The surface this nanobody covers is a mostly helical patch, edged by a strand, where hydrophobic side chains lie among charged ones. It belongs to a RelE/ParE family toxin from a type II toxin-antitoxin system of an unclassified Bifidobacterium.

Target sequence: MKAKNRSGSYKVEILPSALRDVEQIVTYIAKSLENRSAALRYADNFYTTFEDLAQLPYSRPLYGAPGTLIHEYRRESVGNYEIFYWIEEAPRQVTVARVIYARRDISKQLK

Starting nanobody: QVQLVESGGGLVQPGRSLRLSCAASGYLFSLMYMAWYRQAPGKQRELVASILIPFLTNYADSVKGRFTISRDNGKNTVYLQMNSLKPEDTAVYYCNVPRKNYWGQGTQVTVSS

A model of the two together, with the target as the first chain:
């Protein structure tokens, strides 16, 4: 397996599941941890990271063994959370599927 | 590139309500922090309300309890529900994306008897 560092503008699609993940994370930090400033910083960091994926999506490590998941997932970290996405080169599209707390059993959260 | 178009302004009597809309176009709208500002003649623009998600909103003290900001990501639209309007709410209201420092053209709200 060879990592590719293809640059250029990719279209980034955020699946409803990933949007719910981000909303739940930001809500948890803002409400349950009572830390609105950290919630805003995380939201901004997620947004920035999604923008960065549009430019260099192949620069992040693969997740999982080849053929064990429906998609060839890559992962990127934002604080204690991991962003899981895959790339479709023909349409030049990045699809963000989930954003998961890094200490969870990630294999049970992905297809 | 984000483009913002405000609508819903008008002339209303004190105590009445208006709902402003901001139609946004652009990449990753659902994750953008959105804001409403207003500017009365001869005054500086001031923040009215802002929203990232329903549980992460902020309001100016002068409008708290009377105005509600909301968003519909399916329609790429941000709303400002303005209840119990007062003459001092008279201003041009602007939709804004603070991260990009992009502004719409504004919509006039006039509260007068």
């Amino acid at each position: 397996m060879k990592a590719k560092n293809r640059s250029g503008s990719y279209k980034v699609e955020i699946l409803p599941s990933a949007l719910r993940d981000v909303e739940q994370i930001v809500t948890y930090i803002a409400k349950s941890l009572e830390n609105r400033s950290a919630a805003l910083r995380y939201a901004d960091n997620f947004y920035t990271t999604f923008e960065d994926l549009a430019q260099l999506p192949y620069s992040r490590p693969l997740y999982g063994a080849p053929g064990t998941l429906i998609h060839e997932y890559r992962r990127e970290s934002v604080g204690n959370y991991e962003i899981f996405y895959w790339i479709e080169e023909a349409p030049r599209q990045v699809t963000v599927a989930r954003v998961i707390y890094a200490r969870r059993d990630i294999s049970k959260q992905l297809k | 590139q984000v483009q913002l178009v405000e609508s819903g302004g008008g002339l209303v009597q004190p105590g009445r309500s208006l709902r402003l809309s901001c139609a946004a176009s652009g990449y990753l709208f659902s994750l953008m922090y959105m804001a409403w500002y207003r500017q009365a003649p001869g005054k500086q623009r001031e923040l009215v309300a802002s929203i990232l998600i329903p549980f992460l909103t902020n309001y100016a003290d002068s409008v708290k309890g009377r105005f509600t900001i909301s968003r519909d990501n399916g329609k790429n639209t941000v709303y400002l529900q303005m209840n119990s309007l007062k003459p001092e709410d008279t201003a041009v209201y602007y939709c804004n994306v603070p991260r990009k420092n992009y502004w719409g053209q504004g919509t006039q709200v006039t509260v007068s008897s």

None of these binders has been made or assayed, so all structures and outcomes are predictions. Residues are numbered sequentially along each chain, without antibody conventions. Each variant alters the parent sequence, meaning the best binder so far, and its changes carry forward only if it improves on that parent.

The first variant is L31G+L52F+R99K. In CDR1, Leu31 rests against target Leu19, Val22 and Phe50, and in CDR2, Leu52 meets target Ala43. Arg99 of CDR3 forms a salt bridge to the target's Asp44, lies against its Tyr47 and hydrogen-bonds to its Thr48. For this variant, predicted binding is lower. No reliable complex emerges, but glycine removes a hydrophobic side chain and lysine lacks arginine's flat, hydrogen-bonding tip, so either could contribute.

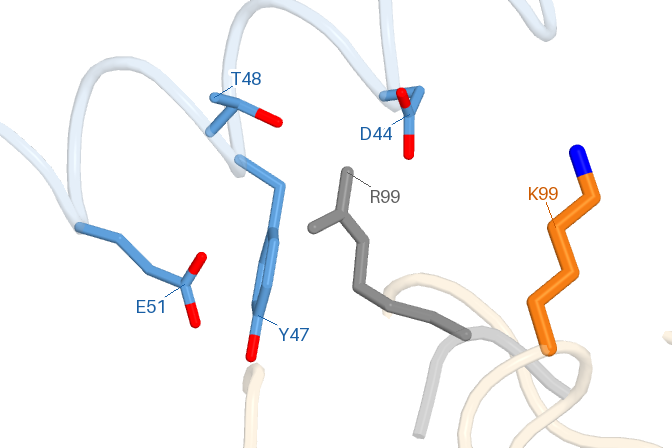
R99K is overlaid on the parent pose near target Asp44, Tyr47, Thr48 and Glu51, with the old side chain gray, the new one orange and target residues blue. The close-ups each come from a single predicted structure, whose polar contacts are dashed; the text counts only contacts that most of the models share.

F55D+T57N alters Phe55, which leans on target Lys31, and Thr57, which has a backbone hydrogen bond with target Arg36. The prediction flags the pair as possibly neutral for affinity. Both contacts persist, perhaps because aspartate suits a neighboring lysine and a backbone bond depends little on the side chain.

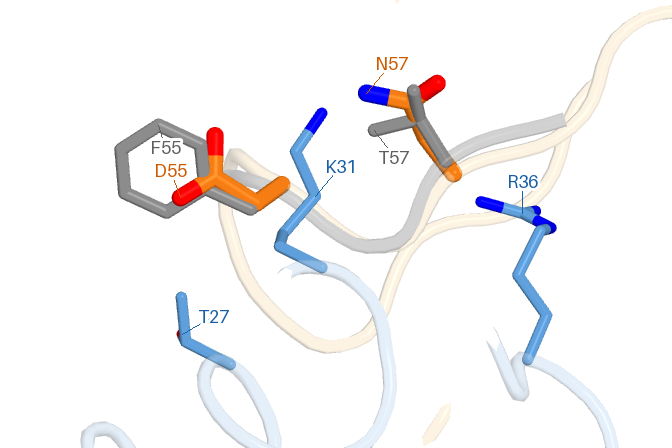
F55D and T57N appear with target Thr27, Lys31 and Arg36.

L52P+N58R+R99Q replaces Leu52 at target Ala43, Asn58 at the fringe of target Arg36, and Arg99 at target Asp44, Tyr47 and Thr48. In modelled binding, the variant is presumably inferior to the parent sequence. Its placement is uncertain. Glutamine cannot keep the salt bridge, though proline might also distort CDR2.

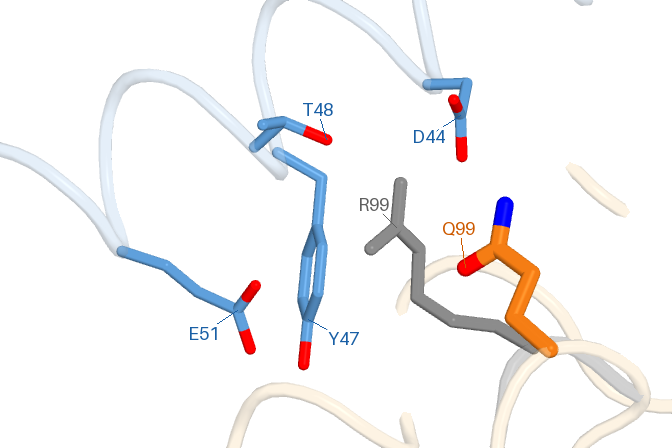
R99Q is overlaid on the parent pose near target Asp44, Tyr47, Thr48 and Glu51.

In Y33E+L56V, the outgoing Tyr33 touches target Leu40, and the outgoing Leu56 touches target Arg36, Ala39 and Leu40. Put simply, the binder is expected to stick about as before. Glu33 only grazes target Leu40, and Val56 brushes target Val26, Ala30 and Arg36, suggesting that the original contacts contribute little.

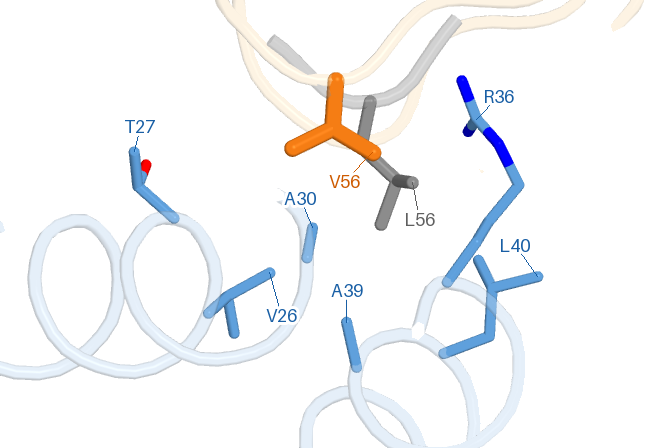
L56V is shown among target Val26, Ala30, Arg36, Ala39 and Leu40.

L28I+L56Y+R99W changes Leu28, which sits on target Ile14 and Tyr47, along with Leu56 near target Leu40 and the salt-bridging Arg99. For this combination, computed binding is far lower. Without a dependable pose the cause stays open, but two bulky rings and a lost charge are plausible burdens.

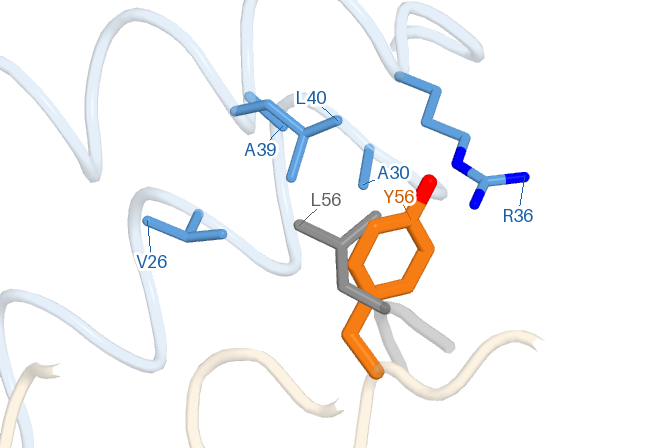
L56Y appears beside target Val26, Ala30, Arg36, Ala39 and Leu40.

L31V+Y33S shortens Leu31, against target Leu19, Val22 and Phe50, and Tyr33, against target Leu40. The forecast is that affinity may be unchanged. Val31 meets target Tyr47 and Phe50, Ser33 makes no lasting contact, and binder Leu28 adds target Val12. A smaller hydrophobic residue at 31 can apparently repack.

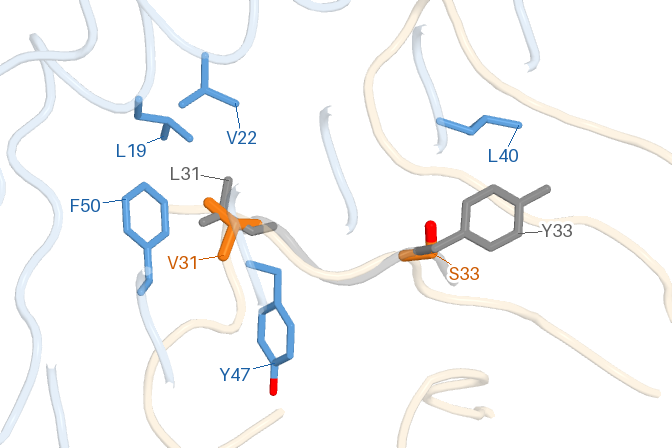
L31V and Y33S are drawn with target Leu19, Val22, Leu40, Tyr47 and Phe50.

M32L+I53Y replaces Met32, on target Tyr47, and Ile53, on target Val26 and Thr27. In predicted binding the pair is presumably superior, and it enters the parent sequence. Leu32 keeps target Tyr47, Tyr53 lies along target Glu23 and Val26, and binder Leu52 leaves target Ala43. The ring may cover the helix better, although the two changes cannot be credited separately.

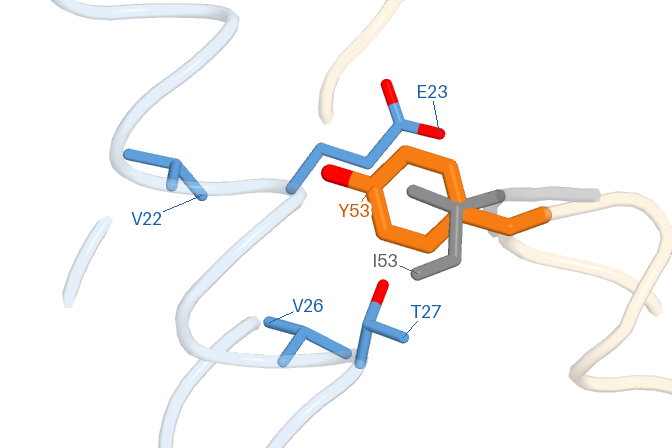
I53Y faces target Val22, Glu23, Val26 and Thr27.

L28A+R99L concerns Leu28, on target Ile14 and Tyr47, and Arg99, which in this parent rests against target Asp44. In short, the binder is predicted to stick far less tightly. No clear pose results. Alanine probably underfills the hydrophobic patch, while leucine offers an acidic neighbor no polar partner.

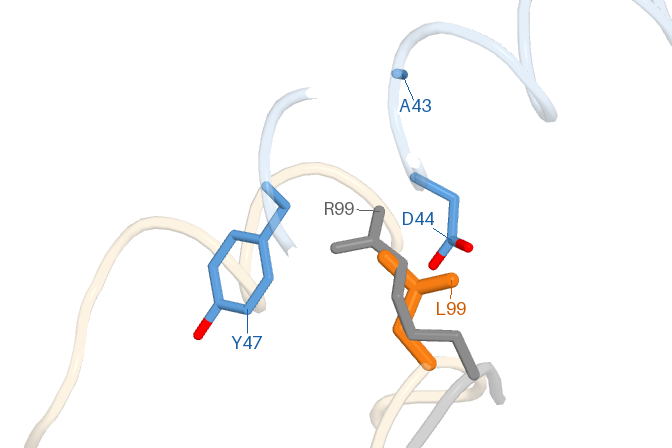
R99L is overlaid on the parent pose near target Ala43, Asp44 and Tyr47.

Y33W+T57L exchanges Tyr33, beside target Leu40, and Thr57, with its backbone bond to target Arg36. For this pair, modelled binding is much lower. Both contacts survive, so they do not explain the drop.

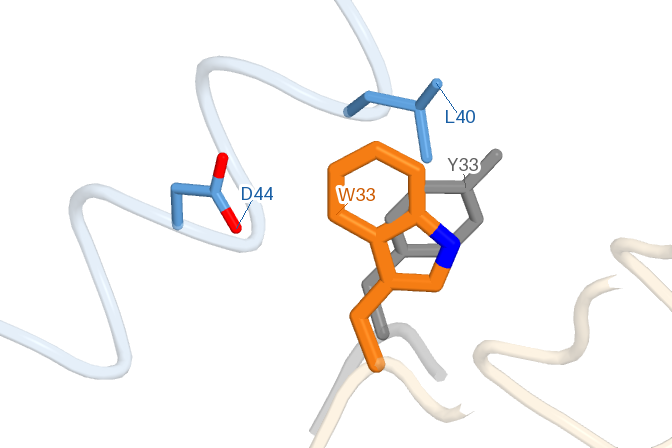
Y33W is shown with target Leu40 and Asp44.

F55S+N58D replaces Phe55, now against target Thr27 and Lys31, and Asn58, which skims target Arg36. The prediction flags a possible affinity gain, and both changes are kept. Ser55 makes a backbone hydrogen bond with target Lys31, and Asp58 settles against target Arg36, where opposite charges may help. Binder Leu56 trades target Arg36 and Leu40 for Ala30, binder Thr57 loses its backbone bond, and Arg99 regains its bond to target Thr48.

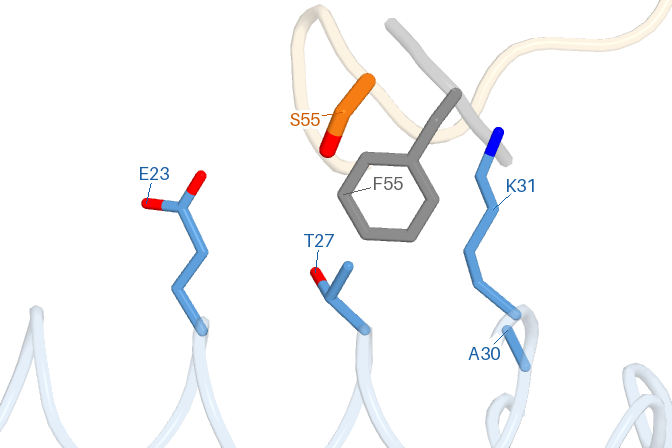
F55S appears with target Glu23, Thr27, Ala30 and Lys31.

M34I+K100D alters Met34, which has no stable target contact, and Lys100, which touches target Tyr47 and forms a salt bridge with target Glu51. In computed binding, the variant is presumably on par with the parent sequence. Neither new residue engages the target, so that salt bridge seems dispensable.

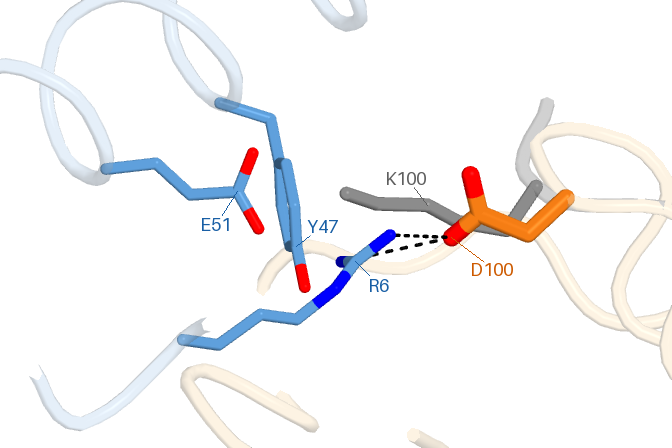
K100D is drawn with target Arg6, Tyr47 and Glu51.

L31Y+S55T changes Leu31, now among target Leu19, Tyr47 and Phe50, and Ser55, backbone-bonded to target Lys31. Put simply, the expected grip is far weaker. Thr55 preserves the bond, while Tyr31 gains target Ile14 but loses target Phe50. A large, polar-tipped ring may fit poorly here, though its effect is not isolated.

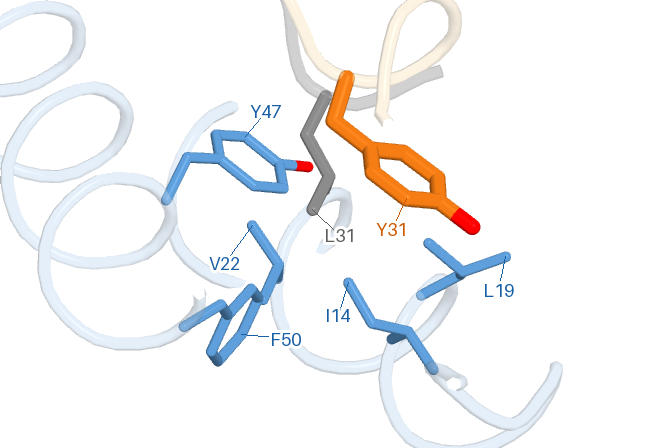
L31Y sits among target Ile14, Leu19, Val22, Tyr47 and Phe50.

L28G+D58H replaces Leu28, on target Ile14 and Tyr47, and Asp58, on target Arg36. For this variant, predicted binding is far lower, and the binder cannot be placed with confidence. Losing hydrophobic bulk at one site and a complementary charge at the other could both matter.

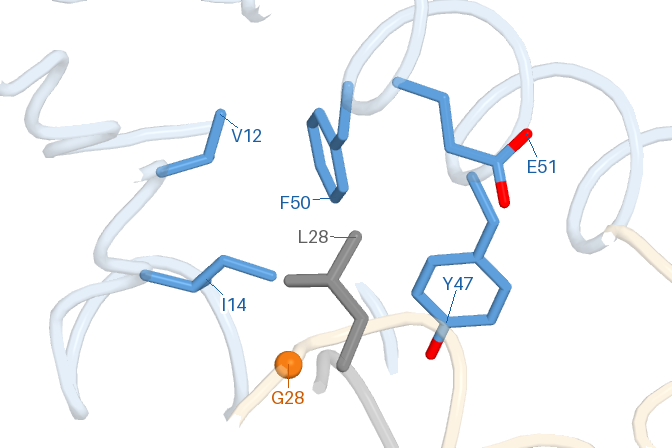
L28G is shown with target Val12, Ile14, Tyr47, Phe50 and Glu51.

L28I+P54S changes the same Leu28, at target Ile14 and Tyr47, together with Pro54, which makes no persistent contact. The model points to possibly unchanged affinity. Ile28 adds target Val12 and Phe50 and a backbone hydrogen bond with target Tyr47, while Ser54 hydrogen-bonds to target Glu23. Losses may offset these gains, since Leu31 moves from target Leu19 to Ile14 and Ser55 releases target Lys31.

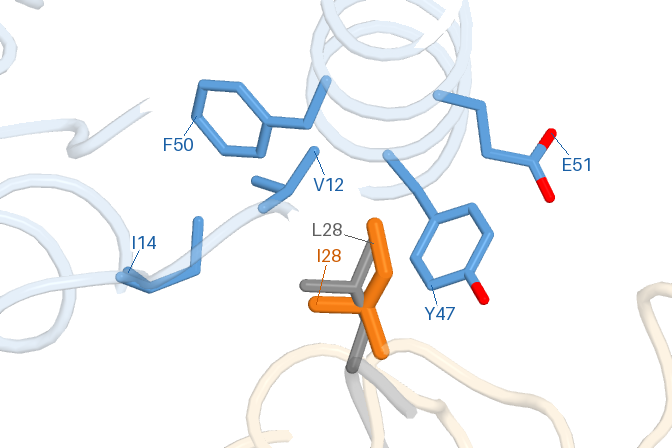
L28I appears with target Val12, Ile14, Tyr47, Phe50 and Glu51.

Y53L+D58N replaces Tyr53, along target Glu23 and Val26, and Asp58, against target Arg36. In modelled binding, the result is presumably far inferior to the parent sequence. Leu53 keeps the same neighbors, but Asn58 scarcely reaches the arginine, although binder Leu56 and Thr57 return to it. The ring, the charge or both seem important.

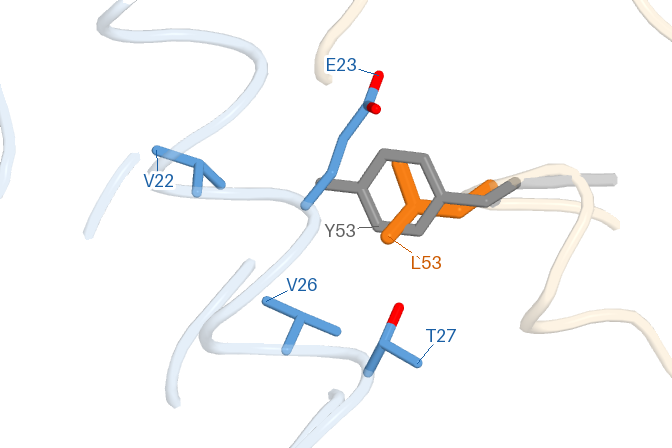
Y53L faces target Val22, Glu23, Val26 and Thr27.

Y53R+L56D+R99Y alters Tyr53 at target Glu23 and Val26, Leu56 at target Ala30, and Arg99 at target Asp44, Tyr47 and Thr48. In plain terms, the binder is predicted to hold far less tightly. No trustworthy pose is available, but placing charges by nonpolar surface while removing a salt bridge is probably costly.

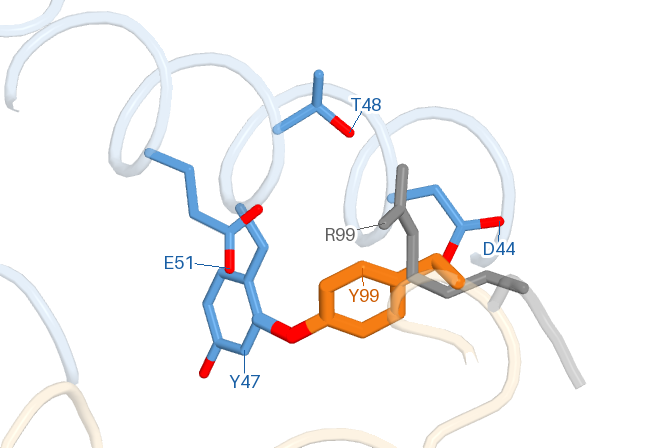
R99Y is drawn with target Asp44, Tyr47, Thr48 and Glu51.

L28I+P54S+K100D revisits Leu28, on target Ile14 and Tyr47, the noncontacting Pro54, and Lys100, at target Tyr47 and Glu51. For this trio, computed binding is higher, and all three changes carry forward. Ile28 spans target Val12, Ile14, Tyr47, Phe50 and Glu51, Ser54 bonds to target Glu23, and Asp100 makes no lasting contact. Because L28I+P54S alone is neutral, K100D appears to help in this context, perhaps by freeing target Glu51 for other partners.

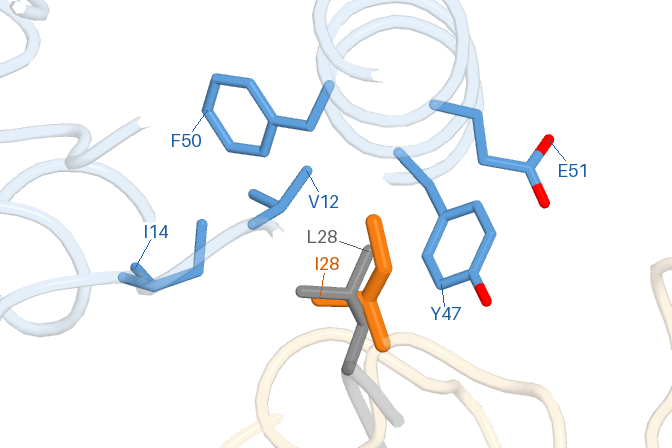
L28I lies beside target Val12, Ile14, Tyr47, Phe50 and Glu51.

I28V+S55W replaces Ile28, with those broad contacts, and Ser55, now hydrogen-bonded to target Glu23. The prediction flags a possible large loss of affinity. The pose shifts, with Trp55 lying across target Val26, Thr27, Ala30 and Lys31. Val28 disengages, and binder Phe29 takes over target Ile14 and Tyr47. The large ring may displace the binder, the shorter valine may anchor it poorly, or both.

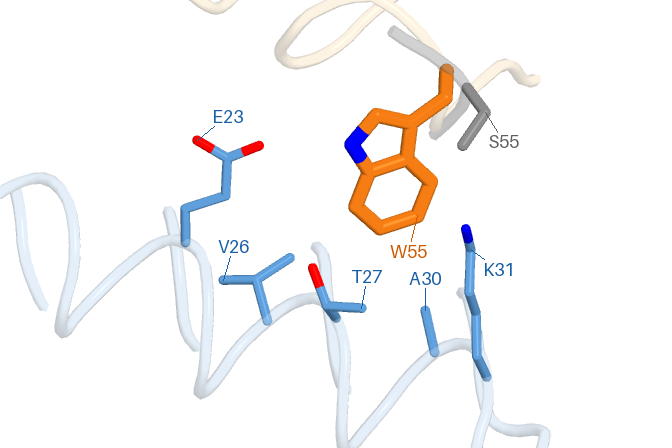
S55W is shown near target Glu23, Val26, Thr27, Ala30 and Lys31, with the parent overlaid on the new pose.

The best design overall carries L28I+M32L+I53Y+P54S+F55S+N58D+K100D. Its modelled interface is confident, and it is predicted to bind far better than the starting nanobody.

Final sequence: QVQLVESGGGLVQPGRSLRLSCAASGYIFSLLYMAWYRQAPGKQRELVASILYSSLTDYADSVKGRFTISRDNGKNTVYLQMNSLKPEDTAVYYCNVPRDNYWGQGTQVTVSS

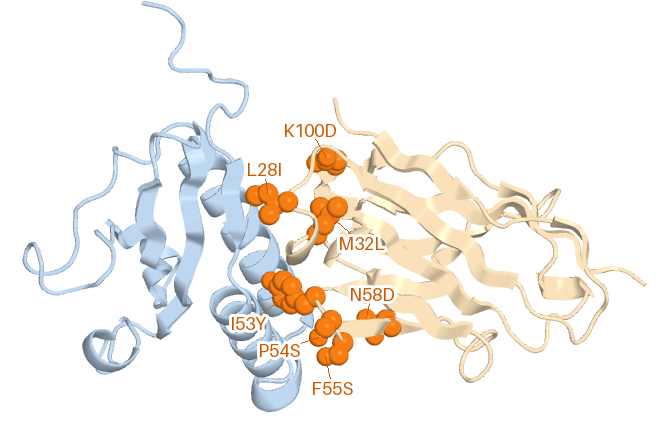
The whole final complex shows the target in pale blue and the binder in pale orange, with side chains that differ from the start as orange spheres.

The predictions favor medium-sized aliphatic residues in CDR1, with Ile28, Leu31 and Leu32 covering the target patch around Ile14, Tyr47 and Phe50. In CDR2 they favor Tyr53 along the helix at target Val26, small hydrogen-bonding residues at 54 and 55 beside target Glu23, and Asp58, which ends in a salt bridge with target Arg36. In CDR3 they favor keeping Arg99, which finally pairs with both Asp44 and Glu51 of the target. Every variant replacing it fares worse, whereas Lys100 can go.

The changes to avoid are those found in variants predicted to bind more weakly: smaller side chains at binder position 28, glycine or tyrosine at 31, tryptophan at 33 or 55, and loss of the acid at 58. Each comes with other changes, so these preferences are firmest for the combinations in which they appear.